# Fitting a helical minibinder to polyhydroxyalkanoic acid synthase

How can a helix cover a largely oily surface without stranding the polar backbone groups scattered across it? Burying hydrocarbon is favorable, but a polar group taken out of water needs a new partner. This site on polyhydroxyalkanoic acid synthase from Alphaproteobacteria poses that problem for a 94-residue minibinder. All structures and binding effects here are computed, not measured, and may be mistaken.

Target sequence: MRVPIAHELPREEVRRRLHERSHEIASFVPGGMADVTTAWPNEDLMTLAVRAMGQGIDGRIIIEDHQVVFEVDLPLALSFVEPMVAGAIRDKGQKLLAKK

Starting binder: SARNRALRREQHRVMLILFLLAAILVESYKENKGNPAARAEIRRNYRIYLRGGRRALEAIAALVDEEDREEALEEVEEVMARLTEGEREMLAMD

Structure prediction before any mutation:
């Protein structure tokens, strides 16, 4: 699934905010349930992987001039949660990208 | 069989995602202390989520080989019991 969120920030500010928040993403997972890994293959792409018991969920955050795109790979069996996941991503992403 | 192992992996992947989303909804509930309308909406969404999650897990379990089906369904009940506890945690915060 793909959730684009518009922004009016310089790319550098978006990168800074994401770097600050990346370690907080791991704290959302109940302790010991899964390993959370974040990485920056390049300055405009952040990857997220959640792994437990040989299974995993992959996501990406793509920084563009006028939007940030959140991508999450969901199984088809969970298509019914897409509106809730997209809503949560949009809410958190809009707050992250708000001009202060 | 390879098919059966793939179905069981898919079931466990679904379970992992359900646990993560449940944790997110519980955290959002905590963050909305003092906002009863937001909390009511989160509780409503959690209930829809429990029903849909059970259906998805049961649908996968129904496809596994007969020899493993009872165990697959027992795992569904275990997961659903833990997710129902998340709902109780939210109500206890009120």
């Amino acid at each position: 699934m793909r959730v684009p969120i518009a922004h009016e920030l310089p790319r550098e500010e978006v990168r800074r905010r994401l770097h600050e928040r990346s370690h907080e993403i791991a704290s959302f997972v109940p302790g010991g349930m899964a390993d959370v890994t974040t990485a920056w293959p390049n300055e405009d792409l952040m990857t997220l992987a959640v792994r437990a018991m040989g299974q995993g969920i992959d996501g990406r955050i793509i920084i563009e001039d006028h939007q940030v795109v959140f991508e999450v790979d969901l199984p088809l069996a969970l298509s019914f949660v897409e509106p809730m996941v997209a809503g949560a991503i949009r809410d958190k992403g809009q707050k992250l990208l708000a001009k202060k | 069989s390879a098919r059966n192992r793939a179905l069981r992996r898919e079931q466990h992947r679904v379970m992992l995602i359900l646990f993560l989303l449940a944790a997110i909804l519980v955290e959002s509930y905590k963050e909305n202390k003092g906002n009863p309308a937001a909390r009511a909406e989160i509780r409503r969404n959690y209930r829809i989520y429990l029903r849909g999650g059970r259906r998805a897990l049961e649908a996968i379990a129904a496809l596994v080989d007969e020899e493993d089906r009872e165990e697959a369904l027992e795992e569904v009940e275990e997961v659903m019991a833990r997710l129902t506890e998340g709902e109780r945690e939210m109500l206890a915060m009120d």

The binder's first helix supplies most of the interface, with support from its second. Each design mutates the incumbent, the best binder so far, and only improvements carry forward. Residues belong to the binder unless labeled as the target's.

## Methionine in place of Glu10

Methionine in place of Glu10 keeps predicted affinity at the incumbent's baseline. On the first helix, glutamate grazes target Pro75, while methionine finds no lasting partner, so hydrophobicity alone seems insufficient here.

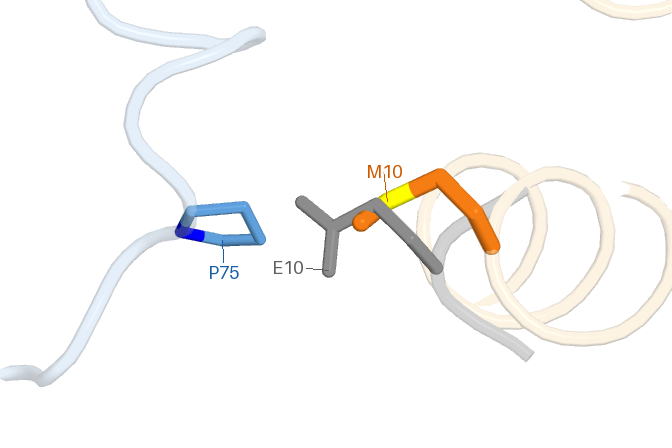
Glu10 (old, gray) and methionine (new, orange) beside target Pro75 (blue). In every panel, a dashed line is a polar contact in that particular model; some don't hold up in repeat predictions, and the text doesn't count them.

## Aspartate in place of Phe19, tryptophan in place of Ala56

Introduced together, aspartate at 19 and tryptophan at 56 produce a predicted loss in binding. Originally, Phe19 brushes target Met33, and second-helix Ala56 rests against target Ala77. The mutant cannot be placed reliably, so contacts cannot explain the loss.

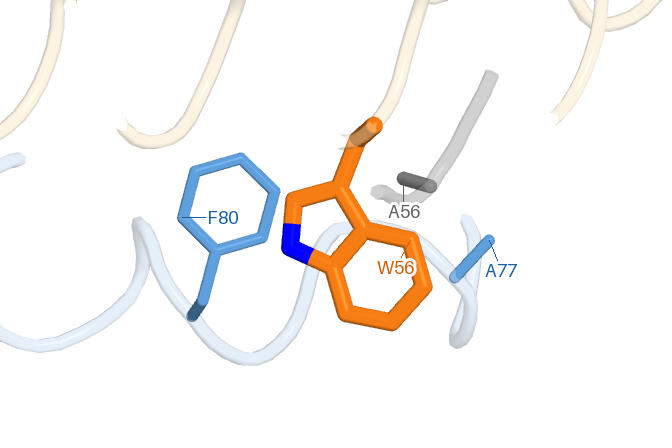
Tryptophan in place of Ala56, with target Ala77 and Phe80.

## Serine in place of Ala56

The Ser56 variant looks, in prediction, neither better nor worse than the incumbent. Alanine's nonpolar contact with target Ala77 becomes a hydrogen bond to that residue's backbone, which may only repay the cost of dehydrating the hydroxyl.

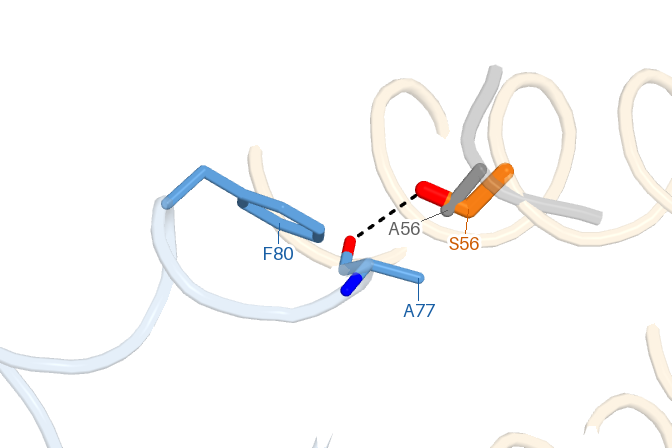
Serine in place of Ala56, with target Ala77 and Phe80.

## Leucine in place of Ile60

Leucine in place of Ile60 leaves computed affinity at baseline. Isoleucine, on the second helix, only skims target Ala77, and leucine makes no consistent contact, suggesting a peripheral position.

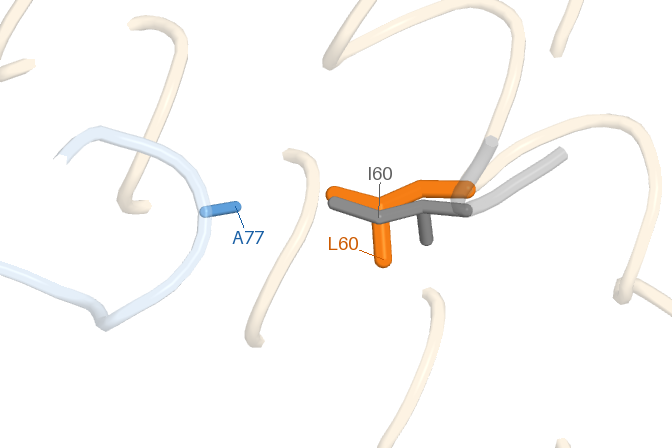
Leucine in place of Ile60, with target Ala77.

## Phenylalanine in place of Leu16

Introduced into the incumbent, phenylalanine in place of Leu16 produces a predicted gain in binding. From the first helix, leucine meets target Ala52, Gln55 and Ile57. The ring covers target Val50, Ala52, Gln55 and Gly56, and Arg13 gains a backbone hydrogen bond with target Gln55. A broad, flat face probably suits these strands. Phe16 carries forward.

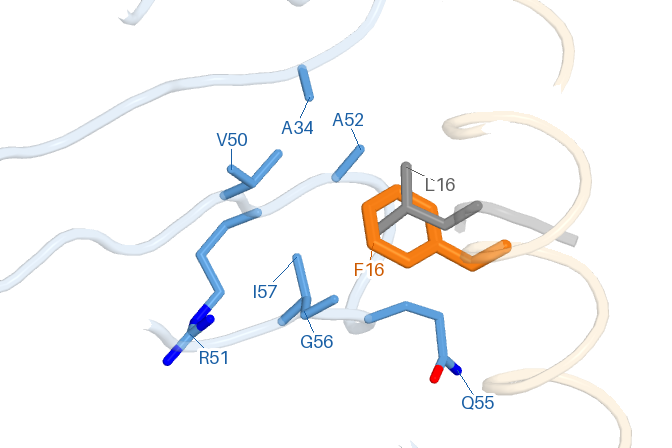
Phenylalanine in place of Leu16, with target Val50, Ala52, Gln55 and Gly56.

## Methionine in place of Val14, tyrosine in place of Leu21

The Met14 and Tyr21 variant is modelled as a worse binder than the incumbent. Methionine adds target Ala77 to valine's contacts with target Pro75 and Leu78. Further along the first helix, tyrosine gives up target Val81 and hydrogen-bonds to the backbone of target Met84, which Leu25 stops touching. Neither mutation can be blamed individually.

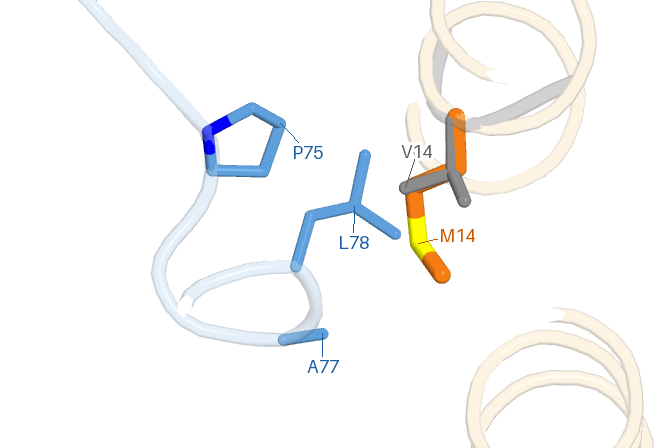
Methionine in place of Val14, with target Pro75, Ala77 and Leu78.

## Tyrosine in place of Glu10

Against the incumbent, tyrosine in place of Glu10 raises predicted affinity. Where glutamate only brushes target Ala77, tyrosine lies against target Pro75 and Ala77 and hydrogen-bonds to the backbone of target Leu76 and Ala77. Pairing a ring with a hydroxyl plausibly satisfies this loop in a way methionine cannot. Tyr10 carries forward.

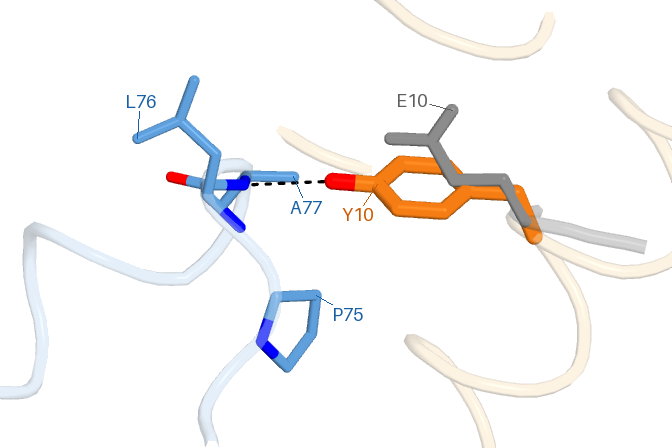
Tyrosine in place of Glu10, with target Pro75, Leu76 and Ala77.

## Glutamate in place of His12, glycine in place of Phe16

Together, glutamate at 12 and glycine at 16 produce a computed loss in binding. Position 12 grazes target Gln55 either way. Glycine surrenders nearly all the ring's contacts, and Arg13 loses its hydrogen bonds to target Gln55 and Gly56. The missing ring is the likelier cause, though this design does not isolate it.

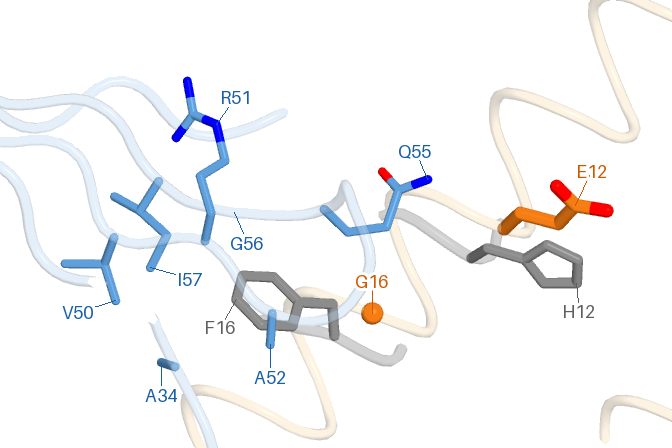
Glutamate in place of His12 and glycine in place of Phe16, with target Ala52, Gln55 and Gly56.

## Aspartate in place of Ile17

The Asp17 variant looks like a far worse binder in prediction. Isoleucine, midway along the first helix, nestles among target Ile57, Pro75 and Leu78, and aspartate retains only the proline. The binder shifts, and Tyr10 loses target Pro75 and Ala77. Burying a charge among hydrocarbons is probably too costly.

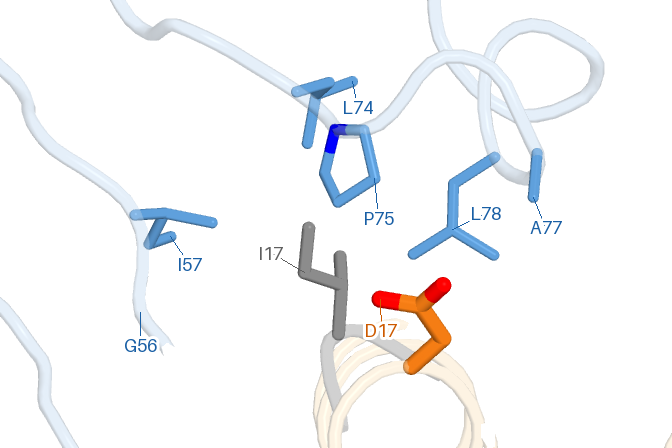
Aspartate in place of Ile17, with target Ile57, Pro75 and Leu78.

## Tryptophan in place of Leu20

Relative to the incumbent, tryptophan in place of Leu20 lowers predicted affinity. This first-helix position keeps target Val29 and Val50 and adds target Ile57, so contacts alone do not explain the decline. The bulky ring may fit awkwardly.

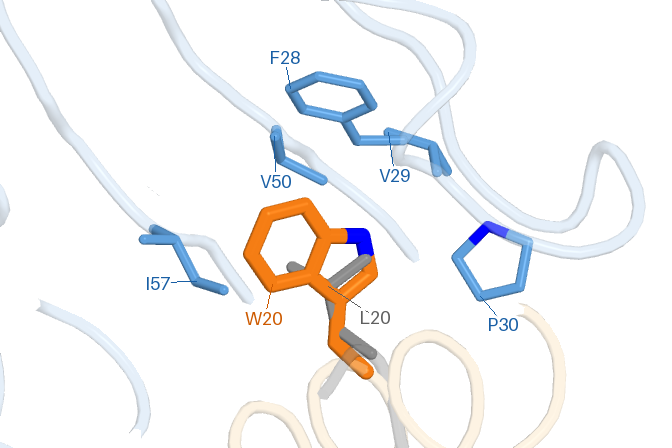
Tryptophan in place of Leu20, with target Val29, Val50 and Ile57.

## Tyrosine in place of Phe16

Tyrosine in place of Phe16 produces a modelled loss in binding. The ring keeps target Ala52, Gln55 and Gly56 but loses target Ala34 and Val50, and Arg13's backbone bond with target Gln55 disappears. The added hydroxyl may be unwelcome in that nonpolar corner.

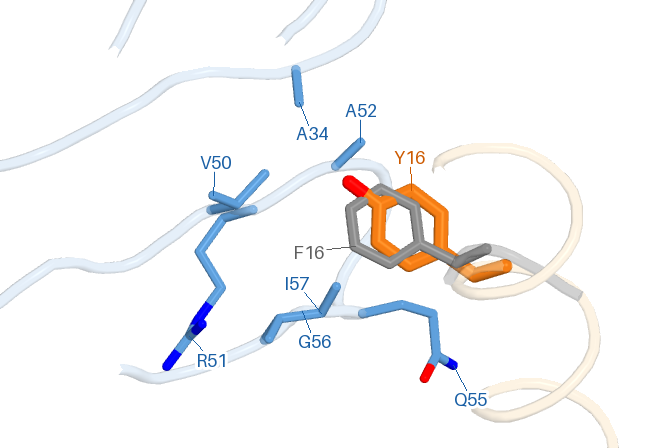
Tyrosine in place of Phe16, with target Ala34, Val50 and Ala52.

## Lysine in place of Ile24

The Lys24 variant is expected to bind about as well as the incumbent. On the first helix, lysine preserves isoleucine's contact with target Phe28, hydrogen-bonds to its backbone and reaches target Pro30. Its hydrocarbon stem may stand in for isoleucine.

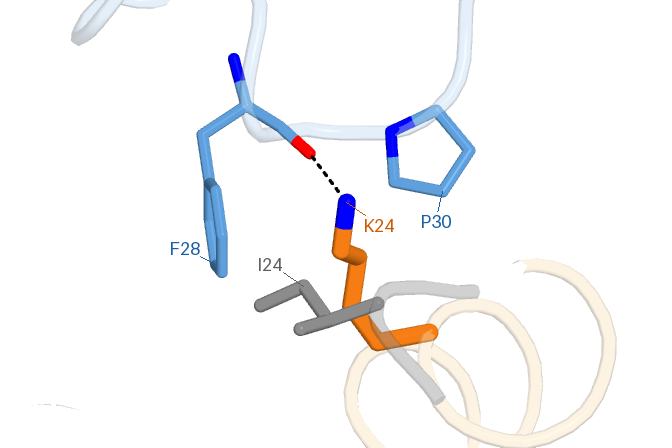
Lysine in place of Ile24, with target Phe28 and Pro30.

## Glutamate in place of Leu20

With the incumbent as baseline, glutamate in place of Leu20 lowers computed affinity. It trades target Val29 and Val50 for target Ile57, while Ile24 and Leu25 lose contacts too. Taken with tryptophan, this suggests a preference for a medium-sized, nonpolar side chain.

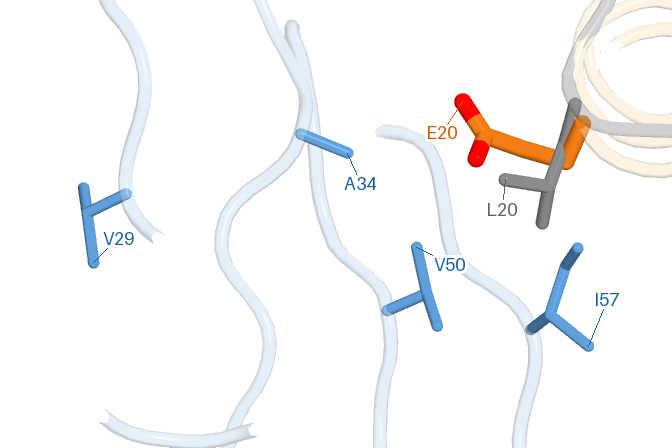
Glutamate in place of Leu20, with target Val29, Val50 and Ile57.

## Serine in place of Ala56, alongside Tyr10 and Phe16

Introduced into the present incumbent, serine in place of Ala56 produces no net change in predicted binding. It now keeps alanine's contact with target Ala77 while adding the backbone hydrogen bond, yet the two small residues still seem interchangeable.

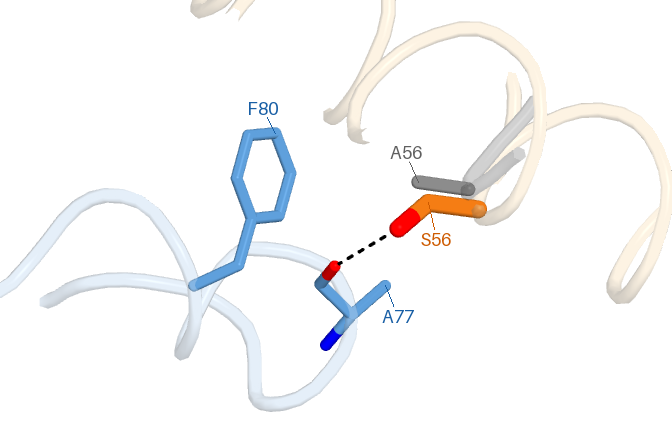
Serine in place of Ala56, with target Ala77 and Phe80.

## Glutamine in place of Phe19, leucine in place of Tyr49

The Gln19 and Leu49 variant looks, in prediction, like a better binder than the incumbent. Position 19 still only brushes target Met33. On the second helix, tyrosine's packing against target Val81 and Met84 gives way to leucine's lighter touch, while neighboring Ile48 gains target Phe80 and Met84. The smaller residue may let that helix settle differently, but neither mutation is tested alone. Both carry forward.

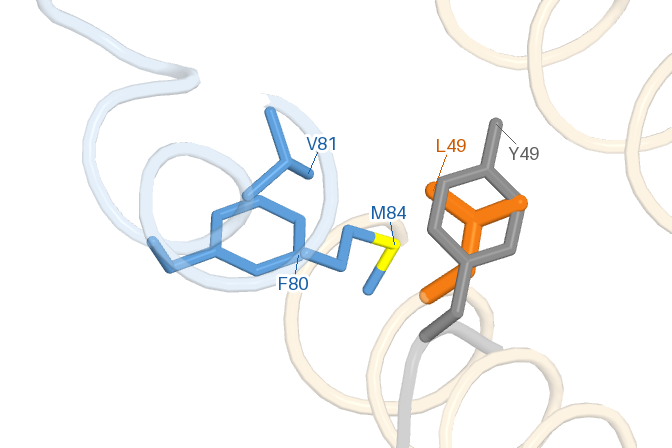
Leucine in place of Tyr49, with target Phe80, Val81 and Met84.

## Glutamate in place of Ala23

Glutamate in place of Ala23 holds predicted affinity at baseline. Either residue touches target Pro30 and Met33 from the first helix, perhaps because the carboxylate can remain in water.

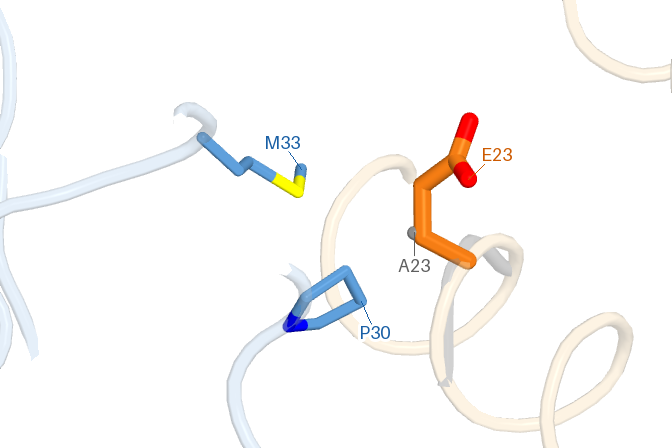
Glutamate in place of Ala23, with target Pro30 and Met33.

## Histidine in place of Ile17, valine in place of Asn45

Together, histidine at 17 and valine at 45 produce a large predicted loss in binding. Second-helix position 45 touches target Met84 either way. Histidine keeps isoleucine's partners, adds target Leu74 and hydrogen-bonds to the backbone of target Asp73, but Arg13 loses its bonds to target Gly56 and Asp73. Polarity at 17 is a plausible cause, as with aspartate, though valine may contribute.

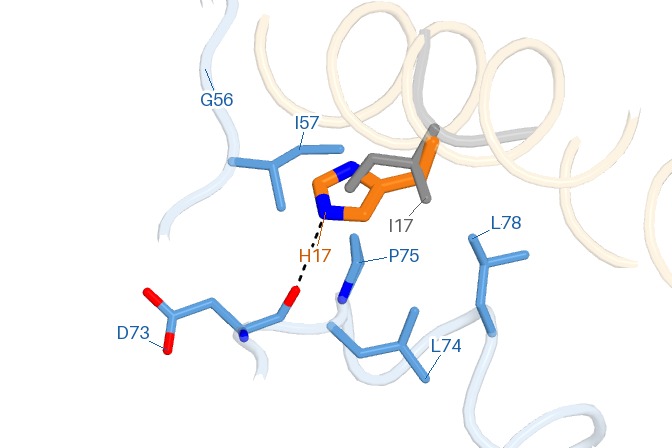
Histidine in place of Ile17, with target Ile57, Asp73, Leu74 and Pro75.

## What this target wants from a binder

The best design combines Tyr10, Phe16, Gln19 and Leu49 and is predicted to bind far better than the starting binder.

Final binder: SARNRALRRYQHRVMFILQLLAAILVESYKENKGNPAARAEIRRNYRILLRGGRRALEAIAALVDEEDREEALEEVEEVMARLTEGEREMLAMD

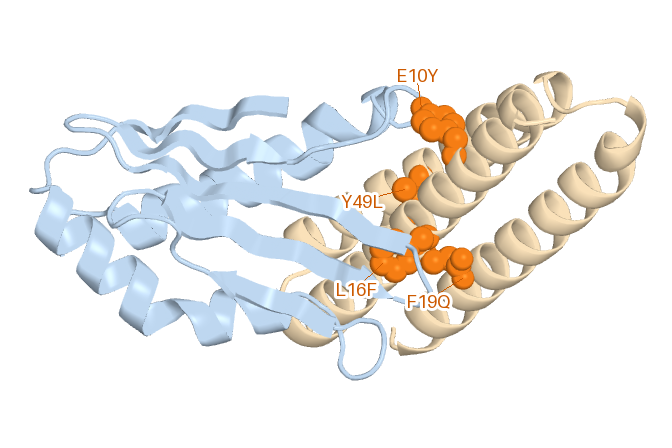
The final complex, with the target pale blue, the binder pale orange and mutated side chains as orange spheres.

The predictions favor a nonpolar center on the first helix: phenylalanine at 16 over the target's strands, isoleucine at 17 among target Ile57, Pro75 and Leu78, and leucine at 20 beside target Val29. Next to this center, Tyr10 and Arg13 supply hydrogen bonds to the target's backbone. On the second helix, Ile48 meets target Phe80 and Met84, and Leu49 is favored in combination with Gln19.

The predictions tolerate glutamate at 23, lysine at 24 and serine at 56 without rewarding them. They disfavor acidic residues at 17 or 20, tryptophan's bulk at 20 and an added hydroxyl at 16, and they show that an extra contact or hydrogen bond need not improve a design.